Interviewer: The target is the KilAC domain-containing phage antirepressor protein from Stappia indica, or possibly one domain of it: MNPREAAEQMPRLGKREAAMLRRLRKQGVAFKQPRGWRFRGDREGTPFKVADELVGRGLAFEEGGAPARLKLTPRGVLLSARLCGETKERPDA

The starting design is a 66-residue minibinder: QSFKNYGLSSEEMREFYRFLENEKPEEYEKLMRFAENGEEEAAWKLEEKLMRIFKKKRAAEAAAAQ

The predicted pose of the binder on its target:
């Protein structure tokens, strides 16, 4: 299944899941904490259930470490690029 | 969840990407670079090739466990 087909078959991401996907694209990694996944500069972590939706869709994965890290899969990178402003709003000829 | 990745569960997809990082690090980096550059067709073709290798490895492991 190619990335275009995968995107078309996925249900729409919730608002928090899409935001996390875009944040992972910009920062590259989130770090596991007791209450969720934390990005640099955030005061609070993102809940585990938001990340679990991304992992379940094959868009992110947990990498071991101290602390464990959450990173985008290649599919996650492709989809996040479309969400982070590489989507054409109105193409001119 | 209604979408399937090559017919694999979320845990199996996690195993697939870990397999790439551990045993195919150069191919994984190439795959990630294609994705970062928006080269969707190249990324897709490489991932499919690597998935076939992964499925063969899992099948061999299942046979050996008997």
């Amino acid at each position: 299944m190619n990335p275009r087909e995968a995107a078309e078959q996925m249900p729409r991401l919730g608002k928090r899941e899409a935001a996390m996907l875009r944040r992972l694209r910009k920062q590259g990694v989130a770090f596991k904490q007791p209450r969720g996944w934390r990005f640099r500069g955030d005061r609070e972590g993102t809940p585990f259930k938001v990340a679990d939706e991304l992992v379940g869709r094959g868009l992110a994965f947990e990498e071991g470490g101290a602390p464990a890290r959450l990173k985008l899969t290649p599919r996650g990178v492709l989809l996040s690029a479309r969400l982070c402003g590489e989507t054409k709003e109105r193409p001119d000829a | 969840q209604s979408f399937k990745n090559y017919g694999l569960s979320s845990e199996e997809m996690r195993e697939f990407y870990r397999f790439l990082e551990n045993e195919k690090p150069e191919e994984y980096e190439k795959l990630m670079r294609f994705a970062e550059n928006g080269e969707e067709e190249a990324a897709w073709k490489l991932e499919e090739k690597l998935m076939r290798i992964f499925k063969k490895k899992r099948a061999a492991e299942a046979a050996a466990a008997q």

Where do they meet?

Designer: Binder Y17, Y28, L31, M32 and A35 gather around target P74, with target V77 and L78 extending the patch. Binder E40 and E47 form salt bridges with target R82 and R75, respectively. These complexes are models, and every binding outcome is predicted from them, not measured.

Interviewer: Call the best design so far the template. The first round is E21H, where the binder's helix 1 glutamate lies near target E63. True or false: it strengthens binding.

Designer: True, predicted binding improves, and E21H enters the template. H21 only grazes target E63, the binder shifts, and its Y17 meets target F61. Relieving repulsion between negative charges probably helps.

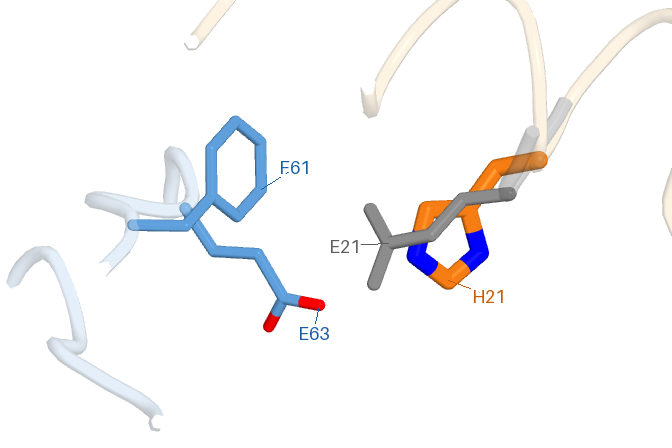
E21H near target F61 and E63, with the old side chain gray, the new one orange and target residues blue. Only one of the repeated predictions is pictured each time, with dashes for its possible hydrogen bonds; the text goes by what most predictions agree on, which may be fewer bonds.

Interviewer: Binder A35, in helix 2, rests against target P74, V77 and L78. Would A35K be worth keeping?

Designer: No, predicted binding declines sharply. No reliable bound arrangement emerges, perhaps because a long, charged side chain cannot fit against that nonpolar patch.

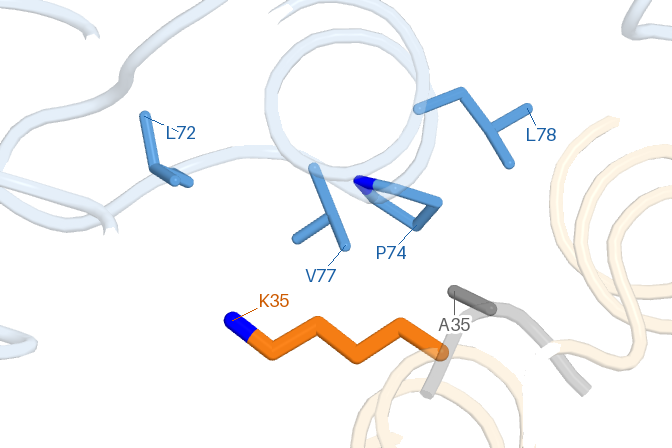
A35K with target L72, P74, V77 and L78.

Interviewer: Take A35W at that spot, plus E40K in helix 3, where the glutamate contacts target P3 and L78 and pairs with R82. Is affinity intact?

Designer: No, computed affinity drops steeply, and the binder's placement is uncertain. I suspect tryptophan's bulk, though this round cannot separate the replacements.

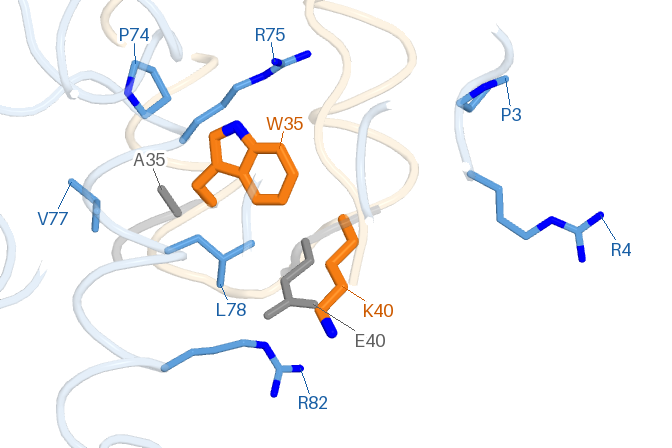
A35W and E40K with target P3, P74, V77, L78 and R82.

Interviewer: Binder M32, in helix 2, lies against target T73 and P74. With M32Q, is binding stronger or weaker?

Designer: Neither; it is predicted to be about equal, so the template stays. Glutamine still contacts target P74 and hydrogen-bonds to the backbone of L72, which may offset its greater polarity.

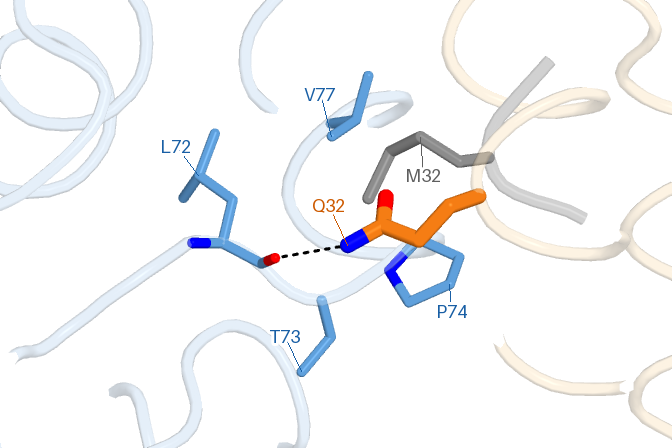
M32Q with target L72, T73, P74 and V77.

Interviewer: R18K changes a helix 1 residue that skims target F61, and E40D shortens the partner of target R82. True or false: together they strengthen binding.

Designer: False; modelled binding is essentially unchanged, and neither is kept. K18 has no lasting contact, and D40 loses the salt bridge, only brushing target L78. Binder F3 gains target M10 while binder Y17 loses target F61, so the changes may balance.

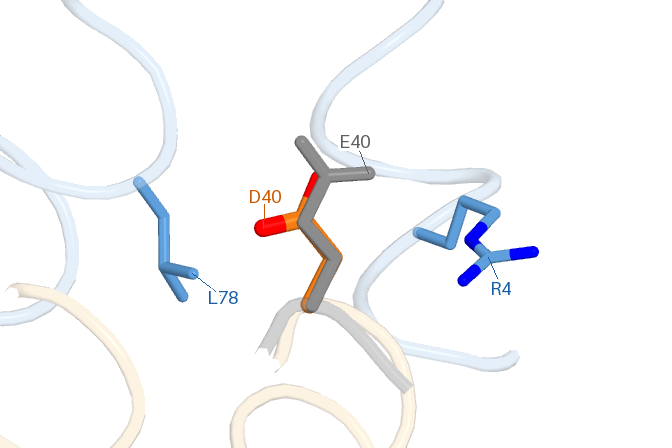
E40D with target R4 and L78, the old binder overlaid on the new placement.

Interviewer: Would A35Q with G38L be worth keeping? The alanine faces the nonpolar patch, and the loop glycine grazes target L78.

Designer: No, predicted binding falls heavily, with no dependable complex. Either replacement could contribute, but every enlargement of A35 accompanies a large loss, which suggests crowding.

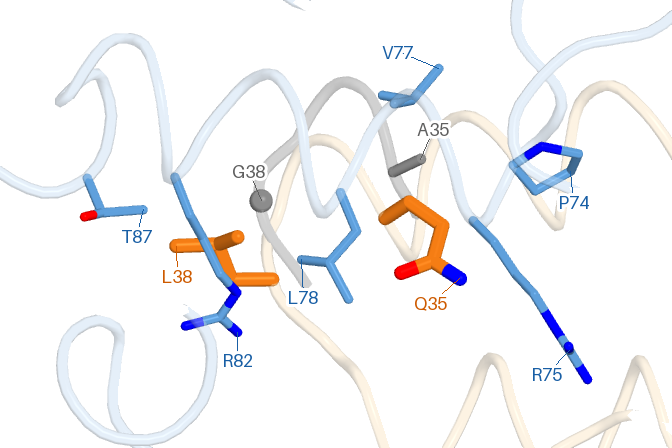
A35Q and G38L with target P74, V77, L78, R82 and T87.

Interviewer: E40K alone reverses the binder's charge beside target P3, L78 and R82. Does it leave affinity intact?

Designer: Yes, predicted affinity is intact, though the template keeps E40. Lysine loses the salt bridge but lies against target M1 and L78. The bridge seems dispensable, which points to A35W as the trouble in the earlier pair.

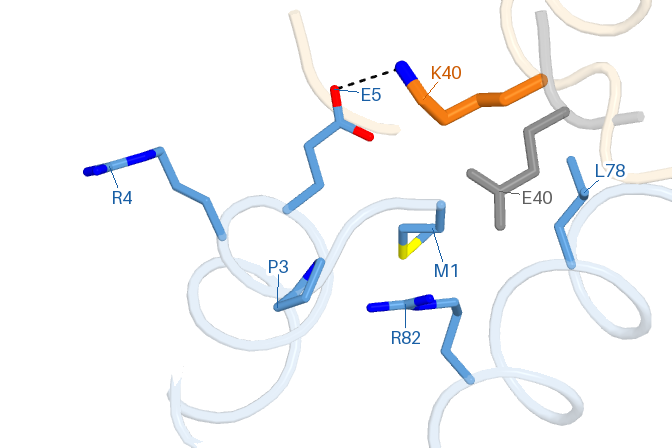
E40K with target M1, P3, L78 and R82.

Interviewer: M32R changes the methionine on target T73 and P74, while E47D shortens the helix 3 partner of target R75. Stronger or weaker?

Designer: About equal in the prediction, so neither is adopted. The binder shifts, R32 makes only glancing contact with target P74, and D47 retains the salt bridge. Either acid can apparently reach target R75.

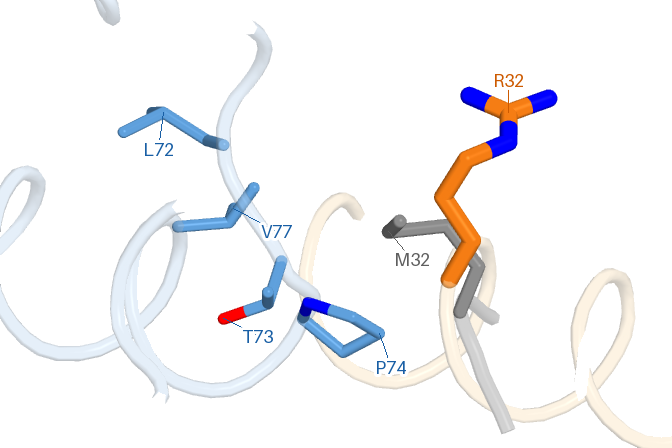
M32R with target L72, T73, P74 and V77.

Interviewer: Binder W44, in helix 3, leans on target P3 and R75. True or false: W44F strengthens binding.

Designer: True, computed binding improves, and W44F joins the template. F44 has no consistent contact in this model, but binder F3 gains target M10 and L79. The smaller ring may let other parts settle, though its own contacts don't explain the gain.

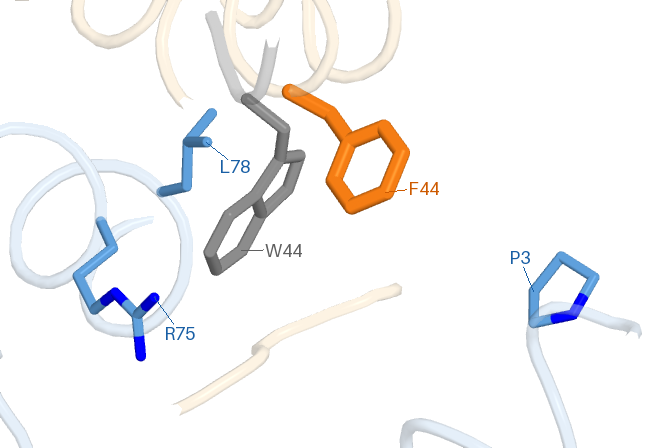
W44F with target P3, R75 and L78.

Interviewer: In helix 1, binder S10 sits against target G56, and binder M13 skims target G56, G58 and R75. Is S10N with M13I worth adopting?

Designer: Not especially; predicted binding barely changes, and the template stands. N10 keeps the contact, I13 brushes target V55, G56 and G58, and binder F3 loses target L78. Neither new side chain appears to add much.

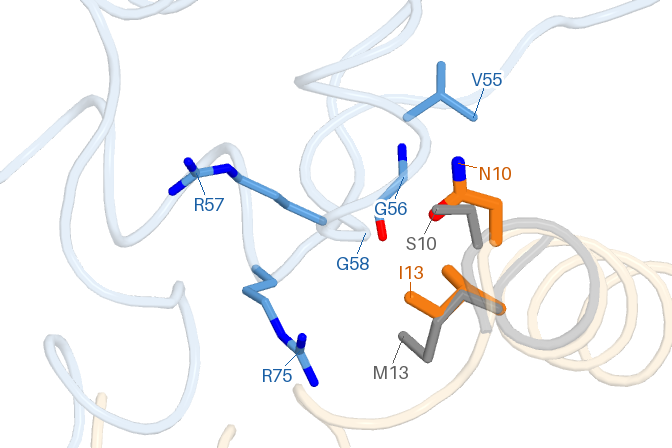
S10N and M13I with target V55, G56, R57, G58 and R75.

Interviewer: Now M13E at that lightly engaged position, with Q1R at the binder's tip, which grazes target R82. Does affinity hold?

Designer: No, predicted affinity drops, and both are discarded. R1 finds no stable partner, while E13 forms a salt bridge with target R75. However, binder N5 loses its hydrogen bond to that arginine, and binder F3 loses target M10 and L78. The new bridge may displace more useful contacts, but Q1R could share the blame.

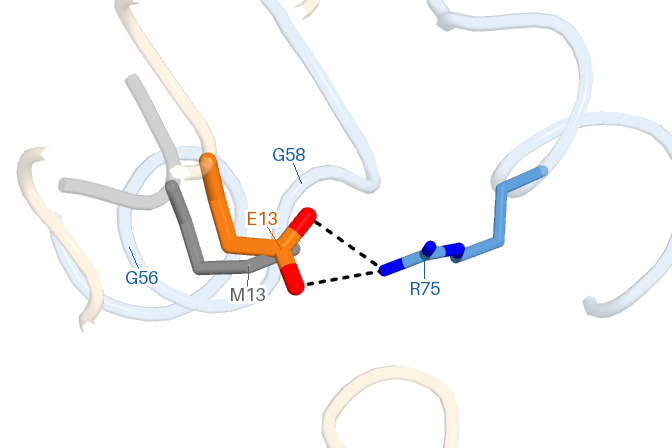
M13E with target G56, G58 and R75.

Interviewer: Binder F34, in helix 2, has no sustained contact with the target. Is the F34L variant stronger or weaker?

Designer: Neither; expected binding is about equal, and F34 stays. Leucine doesn't engage the target either, which probably explains it.

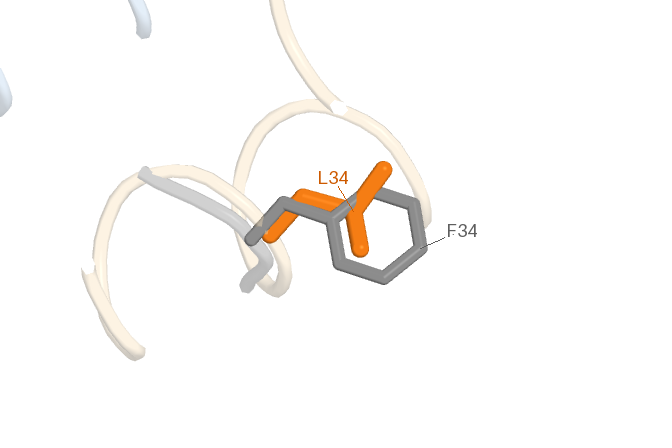
F34L, with no target residue close enough to draw.

Interviewer: S10G removes the binder side chain resting on target G56. True or false: binding strengthens.

Designer: False; predicted binding is essentially unchanged, so S10 remains. Glycine just skims target V55 and G56, suggesting that serine's contact is worth little.

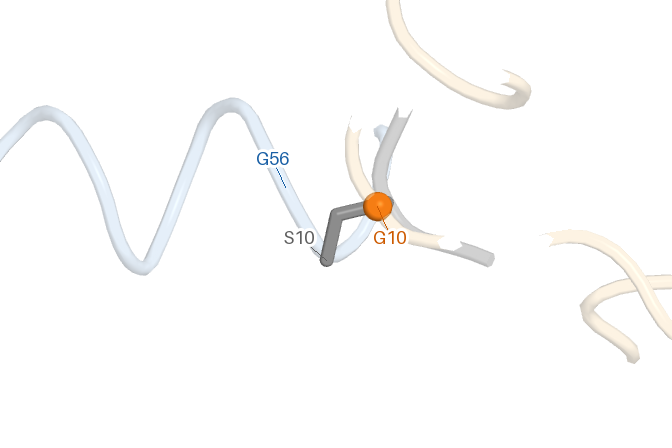
S10G with target G56.

Interviewer: In this template, M32 contacts target T73, P74 and V77. Would M32V be worth keeping?

Designer: No, modelled binding declines severely, with no trustworthy placement. Since glutamine and arginine are tolerated on an earlier template, length and flexibility may matter more than hydrophobicity. Valine is short and branches near the backbone, which also suits helices less well.

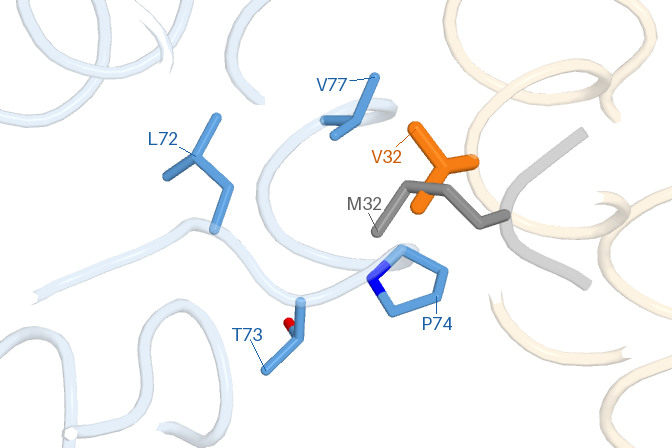
M32V with target L72, T73, P74 and V77.

Interviewer: Binder N5, in a loop, hydrogen-bonds to target R75, and binder A43, in helix 3, hardly reaches target L78. Does N5P with A43F leave affinity as it is?

Designer: No, predicted affinity actually increases greatly, and both enter the template. P5 rests against target R75, and F43 covers target P74, R75 and L78. The binder shifts: its R14 meets target F61, its Y17 meets target P74, and its F3 trades target R75, L78 and L79 for P11. The ring plausibly fills a gap while proline stiffens the loop, but neither can be credited alone.

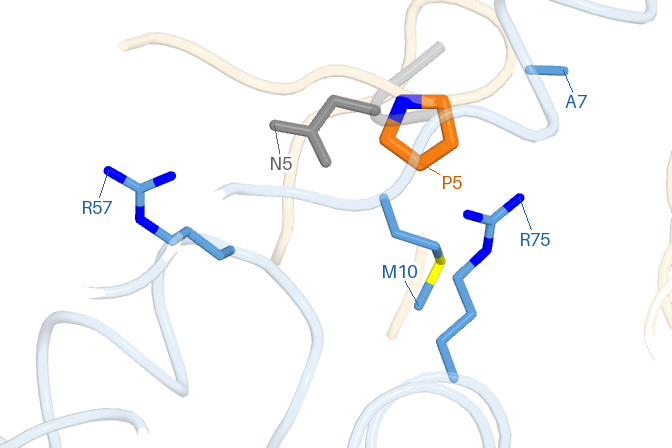
N5P with target A7, M10, R57 and R75.

Interviewer: Binder S10 now touches target G56 and hydrogen-bonds to its backbone. Binder E48, in helix 3, lies against target R4 in a salt bridge. S10I with E48M: stronger or weaker?

Designer: Stronger, by prediction, and both are kept. I10 stays on target G56 without the hydrogen bond, and M48 moves onto target N2 and P3. Binder Y17 gains a hydrogen bond to target R75, while binder F3 loses target M10. Nonpolar contact may outweigh the lost polar bonds, though each replacement's share is unknown.

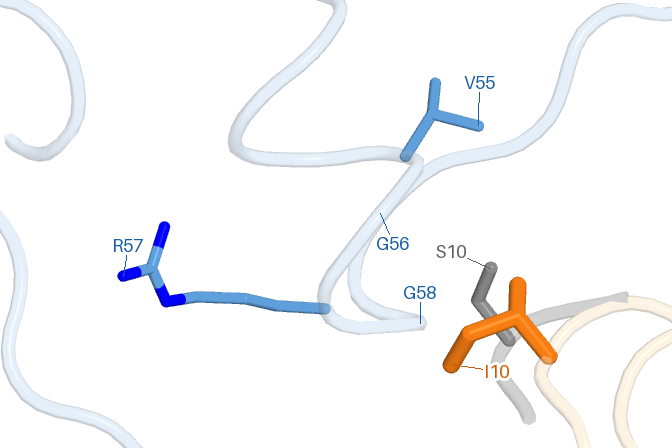
S10I with target V55, G56, R57 and G58.

Interviewer: Which design is best overall?

Designer: The one carrying N5P, S10I, E21H, A43F, W44F and E48M. Its interface is confidently modelled, and it is predicted to bind far better than the start: QSFKPYGLSIEEMREFYRFLHNEKPEEYEKLMRFAENGEEEAFFKLEMKLMRIFKKKRAAEAAAAQ

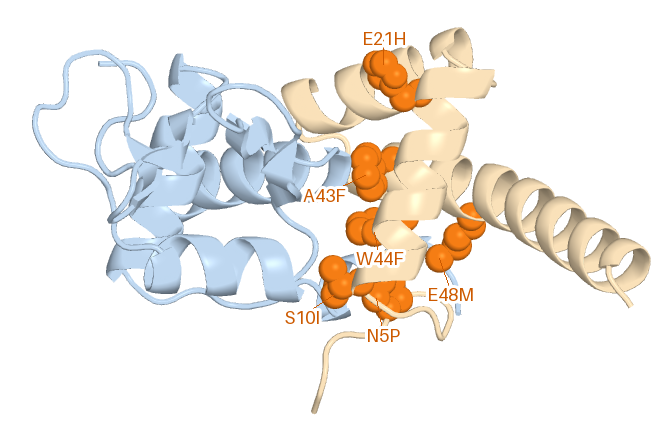
The final complex, with the target pale blue, the binder pale orange and side chains that differ from the start as orange spheres.

Interviewer: What does this target want from a binder?

Designer: The predictions favor close, largely nonpolar coverage of target P74, V77 and L78. Binder Y17, Y28 and L31 supply it alongside a long, flexible residue at 32, a small alanine at 35 and phenylalanine at 43. Target R75 is surrounded by binder P5, F43, a hydrogen bond from Y17 and an acid at 47.

Around that core, they favor phenylalanine over tryptophan at binder position 44, which in the final model contacts target P3, A6, A7, M10 and L78. They also favor binder I10 and M48 as a pair, just as P5 and F43 are supported only together.

They disfavor enlarging binder A35, placing valine at 32, leaving glutamate at 21 near target E63, and combining Q1R with M13E. A salt bridge alone is a poor guide: binder position 40 gives one up at little predicted cost.